An arginine with two ways to engage a partner sits on the helical surface of our target, a DUF465 domain-containing protein from Gammaproteobacteria. Its charged tip can donate hydrogen bonds, while its long stem gives hydrophobic side chains something to lean on. Facing it is a 120-residue nanobody.

The target sequence: MSDIPNHSLANDFPDDRELIHQLKTEDPRFARMAAEYHELDHQVRGLENRSIPTSDSNFETLKKRRLHLKDELYAMIKKNHTRTS

The starting nanobody: QLQLVETGGGLVKPGGSLRLSCVVSGFDIRFYTMAWVRQAPGKELEWVSDIFAYLGSTYYADSVKGRFTISTDNAKNTLYLQMSSLKPEDTAVYYCARALAGLIYLADYWGQGTQVTVSS

Here is the predicted structure of the unmutated complex.
Amino acid sequence: MSDIPNHSLANDFPDDRELIHQLKTEDPRFARMAAEYHELDHQVRGLENRSIPTSDSNFETLKKRRLHLKDELYAMIKKNHTRTS
Amino acid sequence: QLQLVETGGGLVKPGGSLRLSCVVSGFDIRFYTMAWVRQAPGKELEWVSDIFAYLGSTYYADSVKGRFTISTDNAKNTLYLQMSSLKPEDTAVYYCARALAGLIYLADYWGQGTQVTVSS
């Protein structure tokens, strides 16, 4: 497995790279979720490159879990952008 | 259709051991974060441990590290919590849940719970 850089979340939200780094340093829960998102993203992309059928229910479950992690991580990022309004 | 059924609770003396089981039907536990969450009398829900078998990830609350071990038997679609060195403060109803990375508010399916009582 080649995983350089190990920052799927930062690649998805490039305008927030500095904030993501700060959150990973300050919030162990955020750091855990970001790491899990990266590993899952890597695994799903590897399966996609091997042309796994989209009807495979286990593959669909992994994709849905990846999306759920991404959405929750994004919500955490956004809270730190807009909480002072 | 989806069911999570906990068993294995009971009364045990301090220092004792107990193994909880959660038999799951309706989905494959390998591909979801499966969690143990407990609620002591008069207290809020407390996340205890979780596992994501597909990635091989396990996590524990500080209060149970070194005493509790989470595991799965994927062939039986069953989640376990091996509890050792039990203390009175471990007394609670223990629930298995399908969750996201230890986030209780994102758990979408819960079992009925099994009572664990640690008392001399």
């Amino acid at each position: 497995m080649s995983d350089i850089p190990n920052h799927s979340l930062a690649n998805d939200f490039p305008d927030d790279r500095e904030l993501i780094h700060q959150l990973k340093t300050e919030d162990p829960r955020f750091a855990r979720m970001a790491a899990e998102y990266h590993e899952l993203d890597h695994q799903v992309r590897g399966l996609e490159n091997r042309s796994i059928p989209t009807s495979d229910s286990n593959f669909e479950t992994l994709k849905k879990r990846r999306l759920h992690l991404k959405d929750e991580l994004y919500a955490m990022i956004k809270k730190n952008h807009t909480r002072t309004s | 259709q989806l069911q999570l059924v906990e068993t294995g609770g009971g009364l045990v003396k301090p220092g004792g051991s107990l193994r909880l089981s959660c038999v799951v039907s309706g989905f494959d536990i390998r591909f979801y974060t499966m969690a143990w969450v407990r609620q002591a009398p008069g207290k809020e829900l407390e996340w205890v441990s979780d596992i994501f078998a597909y990635l091989g990830s396990t996590y524990y609350a500080d209060s149970v590290k070194g005493r509790f071990t989470i595991s799965t038997d994927n062939a039986k679609n069953t989640l376990y919590l091996q509890m050792s060195s039990l203390k009175p403060e471990d007394t609670a109803v223990y629930y298995c849940a399908r969750a996201l990375a230890g986030l209780i508010y994102l758990a979408d399916y819960w079992g009925q719970g099994t009572q664990v009582t640690v008392s001399s």

All structures and binding effects here come from computation, and none has been measured. Residues are numbered sequentially along each chain, without an antibody numbering scheme.

That arginine is the target's Arg65. It hydrogen-bonds to the binder's Thr33 and lies against Phe52 in CDR2, while a second target arginine, Arg32, forms a salt bridge with the binder's Asp50. Each round makes a swap or two in the template, meaning the best design so far.

Round 1 tries Tyr59Glu in CDR2, which is predicted to be a strongly affinity-reducing change. The tyrosine rests against the target's Arg32, and with glutamate the binder has no reliable pose. An acid near an arginine looks attractive on paper, but it apparently cannot replace the broad face of a ring.

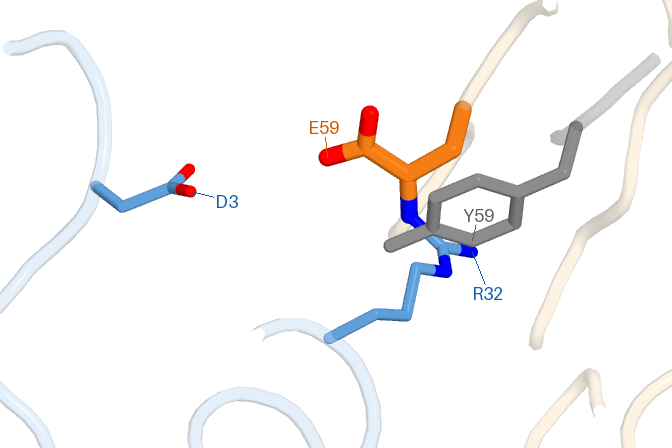
Tyr59Glu, with the old side chain in gray, the new one in orange and the target's Asp3 and Arg32 in blue. Here and below, any dashes link polar atoms that lie close in one sampled model; a bond that most other predictions lack is treated as absent in the text.

In round 2, Tyr54Glu weakens predicted binding. This CDR2 tyrosine lies against the target's Gln43 and Leu62, and the variant cannot be placed with confidence. A charged group is probably a poor neighbor for the leucine.

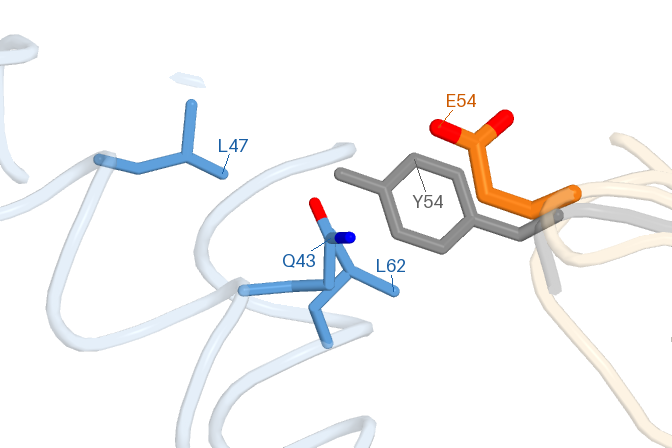
Tyr54Glu laid onto the earlier pose, with the target's Gln43, Leu47 and Leu62.

Round 3 brings Leu55Arg, also in CDR2, and the prediction classes it as sharply affinity-reducing. Leucine touches the target's Glu39, so a salt bridge might seem within reach, yet no dependable complex emerges. Fit may matter more here than opposite charges.

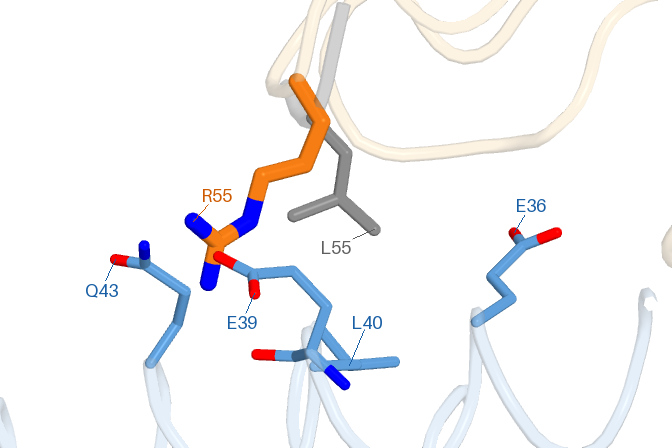
Leu55Arg beside the target's Glu36, Glu39, Leu40 and Gln43.

With Tyr54Leu, round 4 gives what is expected to be a far poorer binder than the template. The ring that met the target's Gln43 and Leu62 is gone, and the pose becomes uncertain. Being hydrophobic does not seem sufficient at this position.

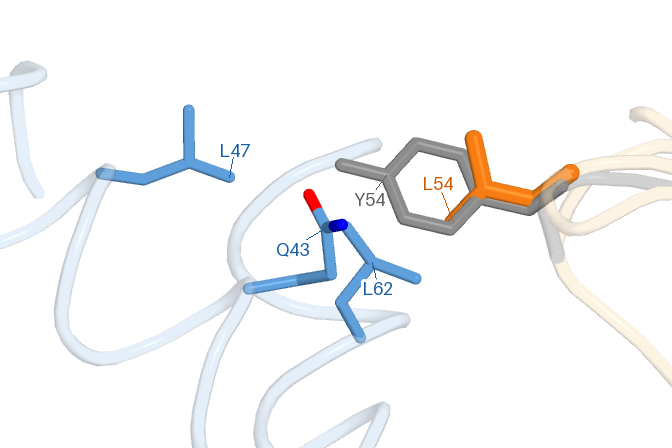
Tyr54Leu laid onto the earlier pose, near the target's Gln43, Leu47 and Leu62.

Leu55Tyr, in round 5, is modelled as a large loss of affinity. Where leucine sat against the target's Glu39, tyrosine leaves no trustworthy arrangement to inspect. Like arginine, it may be too bulky for the space.

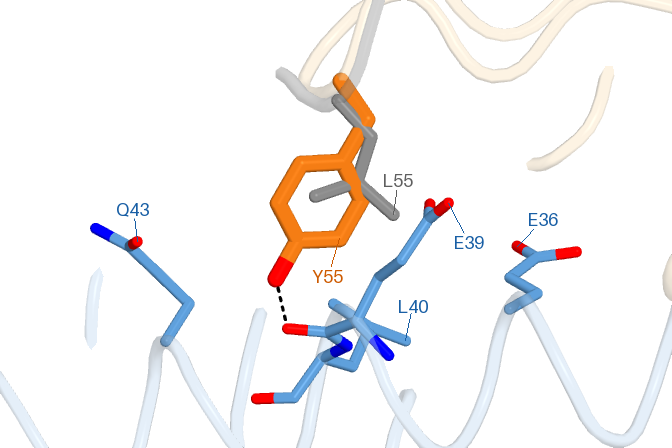
Leu55Tyr with the target's Glu36, Glu39, Leu40 and Gln43.

In round 6, Phe52Gly greatly weakens computed binding. The phenylalanine spans the target's Leu40 and Arg65, and without it the binder finds no convincing position. Glycine removes the whole side chain, plausibly leaving a gap and loosening the loop.

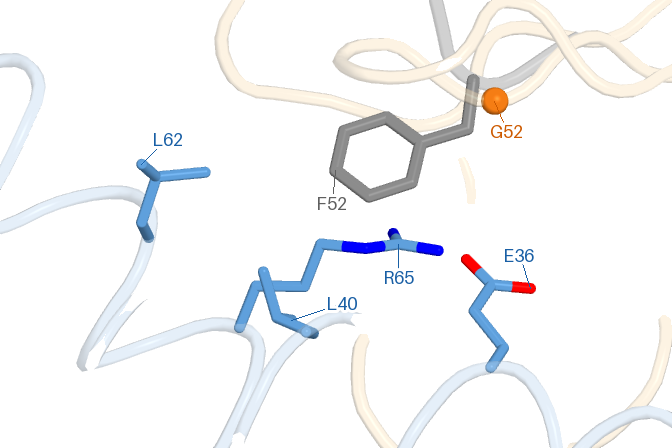
Phe52Gly laid onto the earlier pose, among the target's Glu36, Leu40, Leu62 and Arg65.

Round 7's swap is Tyr59Asp, and its predicted effect is affinity-reducing. Tyrosine's contact with the target's Arg32 again gives way to an uncertain pose. Both acids have now fallen short, perhaps because that arginine already has a charge partner in the binder's Asp50 and gains more from a ring.

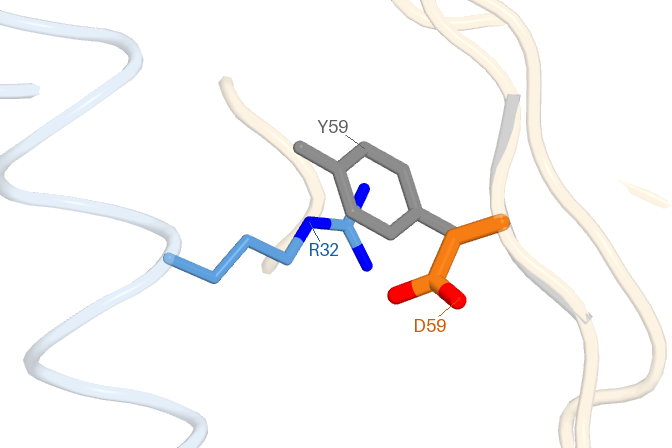
Tyr59Asp laid onto the earlier pose, next to the target's Arg32.

Round 8 puts Leu103Thr in CDR3, giving a binder predicted to be on par with the template. Leucine reaches the target's Arg29, Met33 and Glu72, whereas threonine holds no consistent contact. Elsewhere, the backbone of the binder's Leu100 gains a hydrogen bond to Arg65 and its Leu106 meets His68, though its Phe31 leaves Thr61. These shifts may offset one another, and the template keeps its leucine.

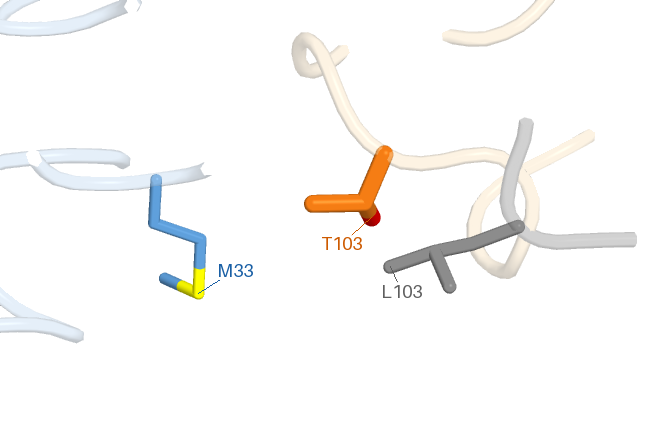
Leu103Thr near the target's Met33, with the old binder laid onto the new pose.

Tyr54Phe, in round 9, is predicted to be an affinity-enhancing change. The ring keeps the target's Gln43 and Leu62 and adds Leu40. Dropping the hydroxyl probably lets it settle more comfortably against the two leucines while preserving its flat shape. This design becomes the template.

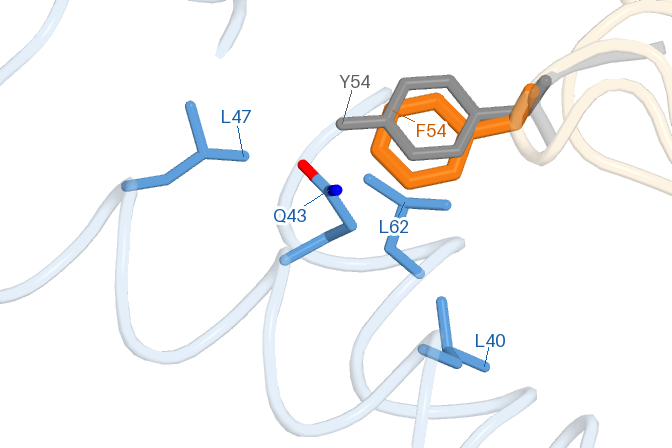
Tyr54Phe among the target's Leu40, Gln43, Leu47 and Leu62.

In round 10, Phe31Leu in CDR1 leaves modelled binding about unchanged. In the current template, phenylalanine touches the target's Asn58 and Leu62. Leucine keeps both and adds Thr61, but the binder's Phe52 loses touch with Leu40. A ring seems optional at position 31, and the swap is not carried forward.

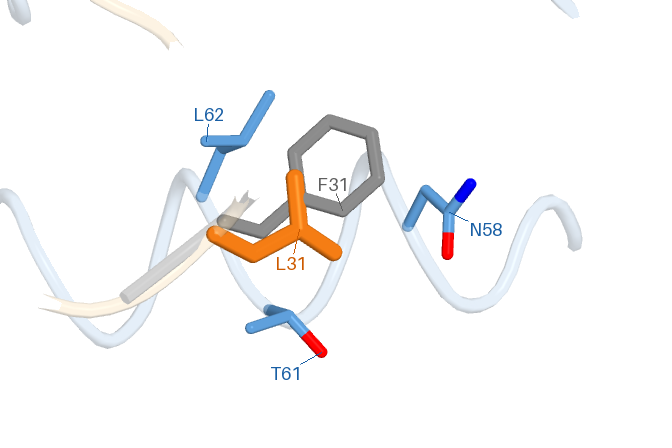
Phe31Leu with the target's Asn58, Thr61 and Leu62.

Round 11 brings Gly102Pro in CDR3, which the prediction classes as affinity-enhancing. Glycine only grazes the target's Arg32, while proline presses against it and makes a backbone hydrogen bond to Arg29. Nearby, the binder's Phe52 reaches Leu62, its Leu100 trades contact with Leu69 for a backbone hydrogen bond to Arg65, and its Tyr105 takes over from Leu106 in leaning on Glu72. Proline may help both by adding surface and by stiffening the loop. It joins Phe54 in the template.

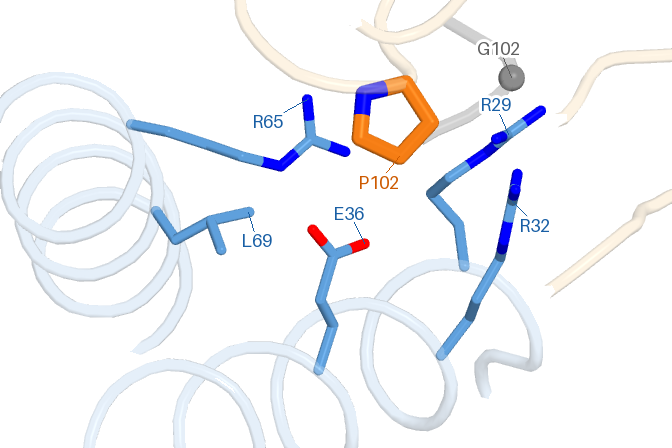
Gly102Pro with the target's Arg29, Arg32, Glu36, Arg65 and Leu69.

With Phe54Ile, round 12 is expected to give a poorer binder than the template. Phenylalanine covers the target's Leu40, Gln43 and Leu62, but isoleucine merely brushes the last two. The shorter, branched side chain appears to lack the reach.

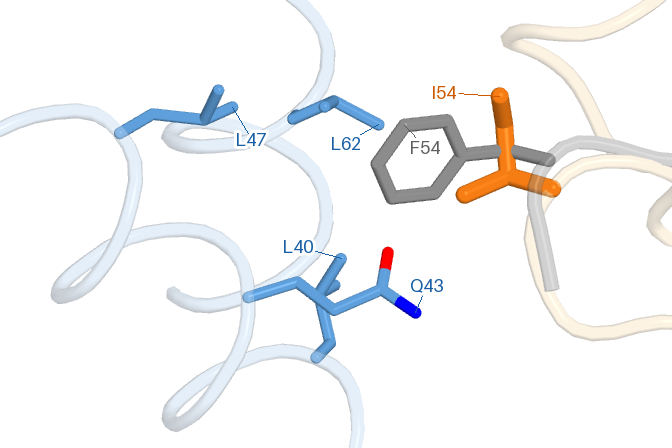
Phe54Ile beside the target's Leu40, Gln43, Leu47 and Leu62.

Leu55Asn, in round 13, is computed to be an affinity-reducing change. By now the leucine nestles against the target's Glu36, Glu39 and Leu40. Asparagine only skims Glu36, Glu39 and Gln43, and the binder's Phe54 loses Leu40 as well. Since the two side chains are similar in size, leucine's nonpolar surface is probably what counts.

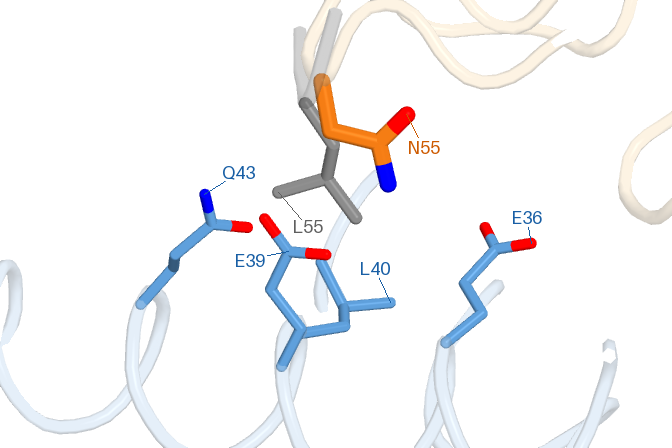
Leu55Asn near the target's Glu36, Glu39, Leu40 and Gln43.

In round 14, Leu106Trp in CDR3 leaves predicted binding essentially unchanged. Leucine hardly reaches the target's His68, while tryptophan lies against both His68 and Glu72. The binder's Tyr105 stops leaning on Glu72, however, so the larger ring may mostly redistribute contact. The template keeps Leu106.

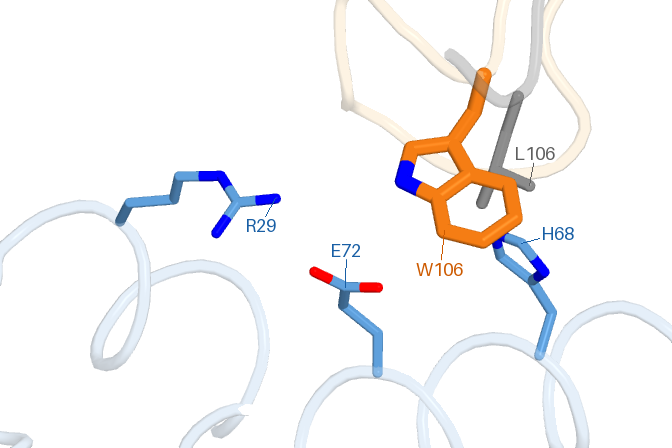
Leu106Trp with the target's Arg29, His68 and Glu72.

Round 15's swap is Phe52Leu, and its computed effect is strongly affinity-reducing. The template's ring touches the target's Glu36, Leu40, Leu62 and Arg65, and leucine yields no reliable pose. Together with the glycine result, this suggests that the spot needs a large, flat side chain.

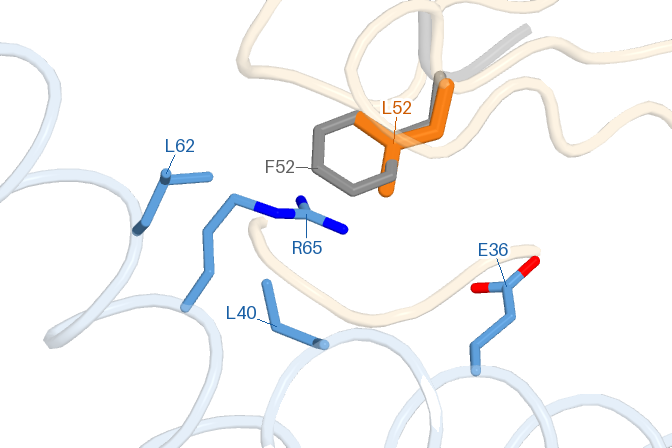
Phe52Leu among the target's Glu36, Leu40, Leu62 and Arg65.

Round 16 puts Leu100Met/Ala101Val in CDR3, giving a binder predicted to be better than the template. Methionine keeps leucine's contacts with the target's Lys64 and His68 and the backbone hydrogen bond to Arg65, and now also rests against that arginine. Valine sits against His68 and Leu69, where alanine only brushed Arg65 and Leu69. The binder's Phe52 gives up Leu62. Fuller coverage of this helix probably explains the gain, though neither swap can be credited alone. Both enter the template.

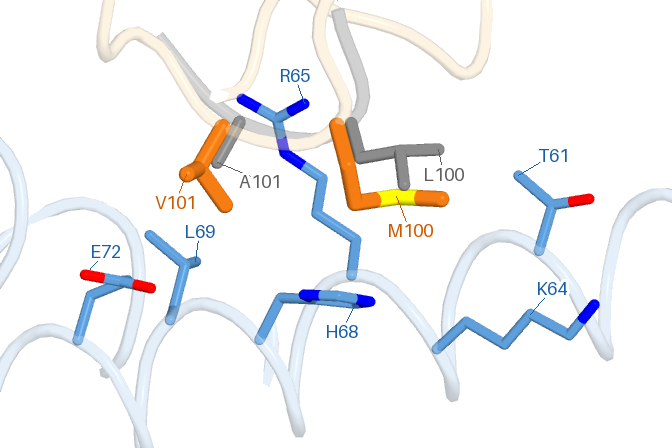
Leu100Met/Ala101Val with the target's Thr61, Lys64, Arg65, His68, Leu69 and Glu72.

Round 17 tries Phe54Ile on this new template, where it is again modelled as an affinity-reducing change. Isoleucine holds the target's Leu62 but lets go of Leu40 and Gln43. The binder's Leu55 picks up Gln43, apparently without making up for the ring, so phenylalanine stays.

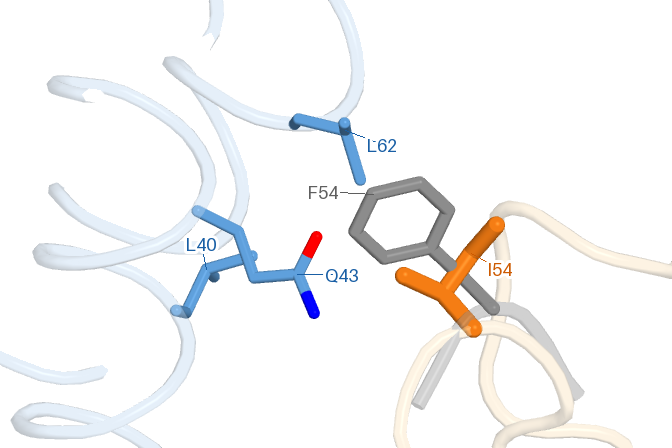
Phe54Ile with the target's Leu40, Gln43 and Leu62.

The best design overall is the template from round 16, carrying Tyr54Phe/Leu100Met/Ala101Val/Gly102Pro. It is predicted to bind far better than the starting nanobody, although confidence in its modelled interface is only moderate.

Its sequence: QLQLVETGGGLVKPGGSLRLSCVVSGFDIRFYTMAWVRQAPGKELEWVSDIFAFLGSTYYADSVKGRFTISTDNAKNTLYLQMSSLKPEDTAVYYCARAMVPLIYLADYWGQGTQVTVSS

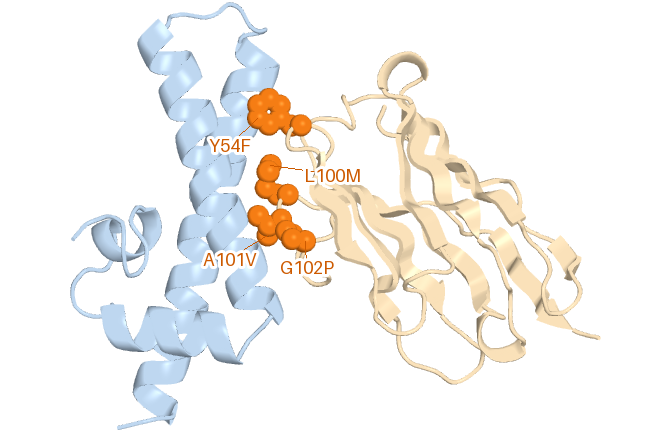
The final complex, with the target in pale blue, the binder in pale orange and the side chains that differ from the start as orange spheres.

So what does this target want? Although its surface is rich in charges, the predictions favor well-fitted rings and nonpolar side chains, especially in CDR2. That means phenylalanine at binder position 52 against the target's Glu36 and Arg65, and another at 54 against Leu40, Gln43 and Leu62. Leucine suits position 55, beside Glu36, Glu39 and Leu40, and tyrosine suits 59, on Arg32. The polar links from the binder's Thr33, Asp50 and Tyr105 to the target's Arg65, Arg32 and Glu72 are present at both start and finish, though no swap tests them.

In CDR3, the predictions favor proline at 102 against the target's Arg32, although its hydrogen bond to Arg29 does not persist in the final design. They also favor methionine and valine together at 100 and 101, along the helix from Lys64 to Leu69. Binder positions 31, 103 and 106 each tolerate the one alternative tried. The changes to avoid are acids at 54 or 59, loss of the ring at 52 or 54, and bulkier or more polar replacements for the leucine at 55, even when a nearby opposite charge looks inviting.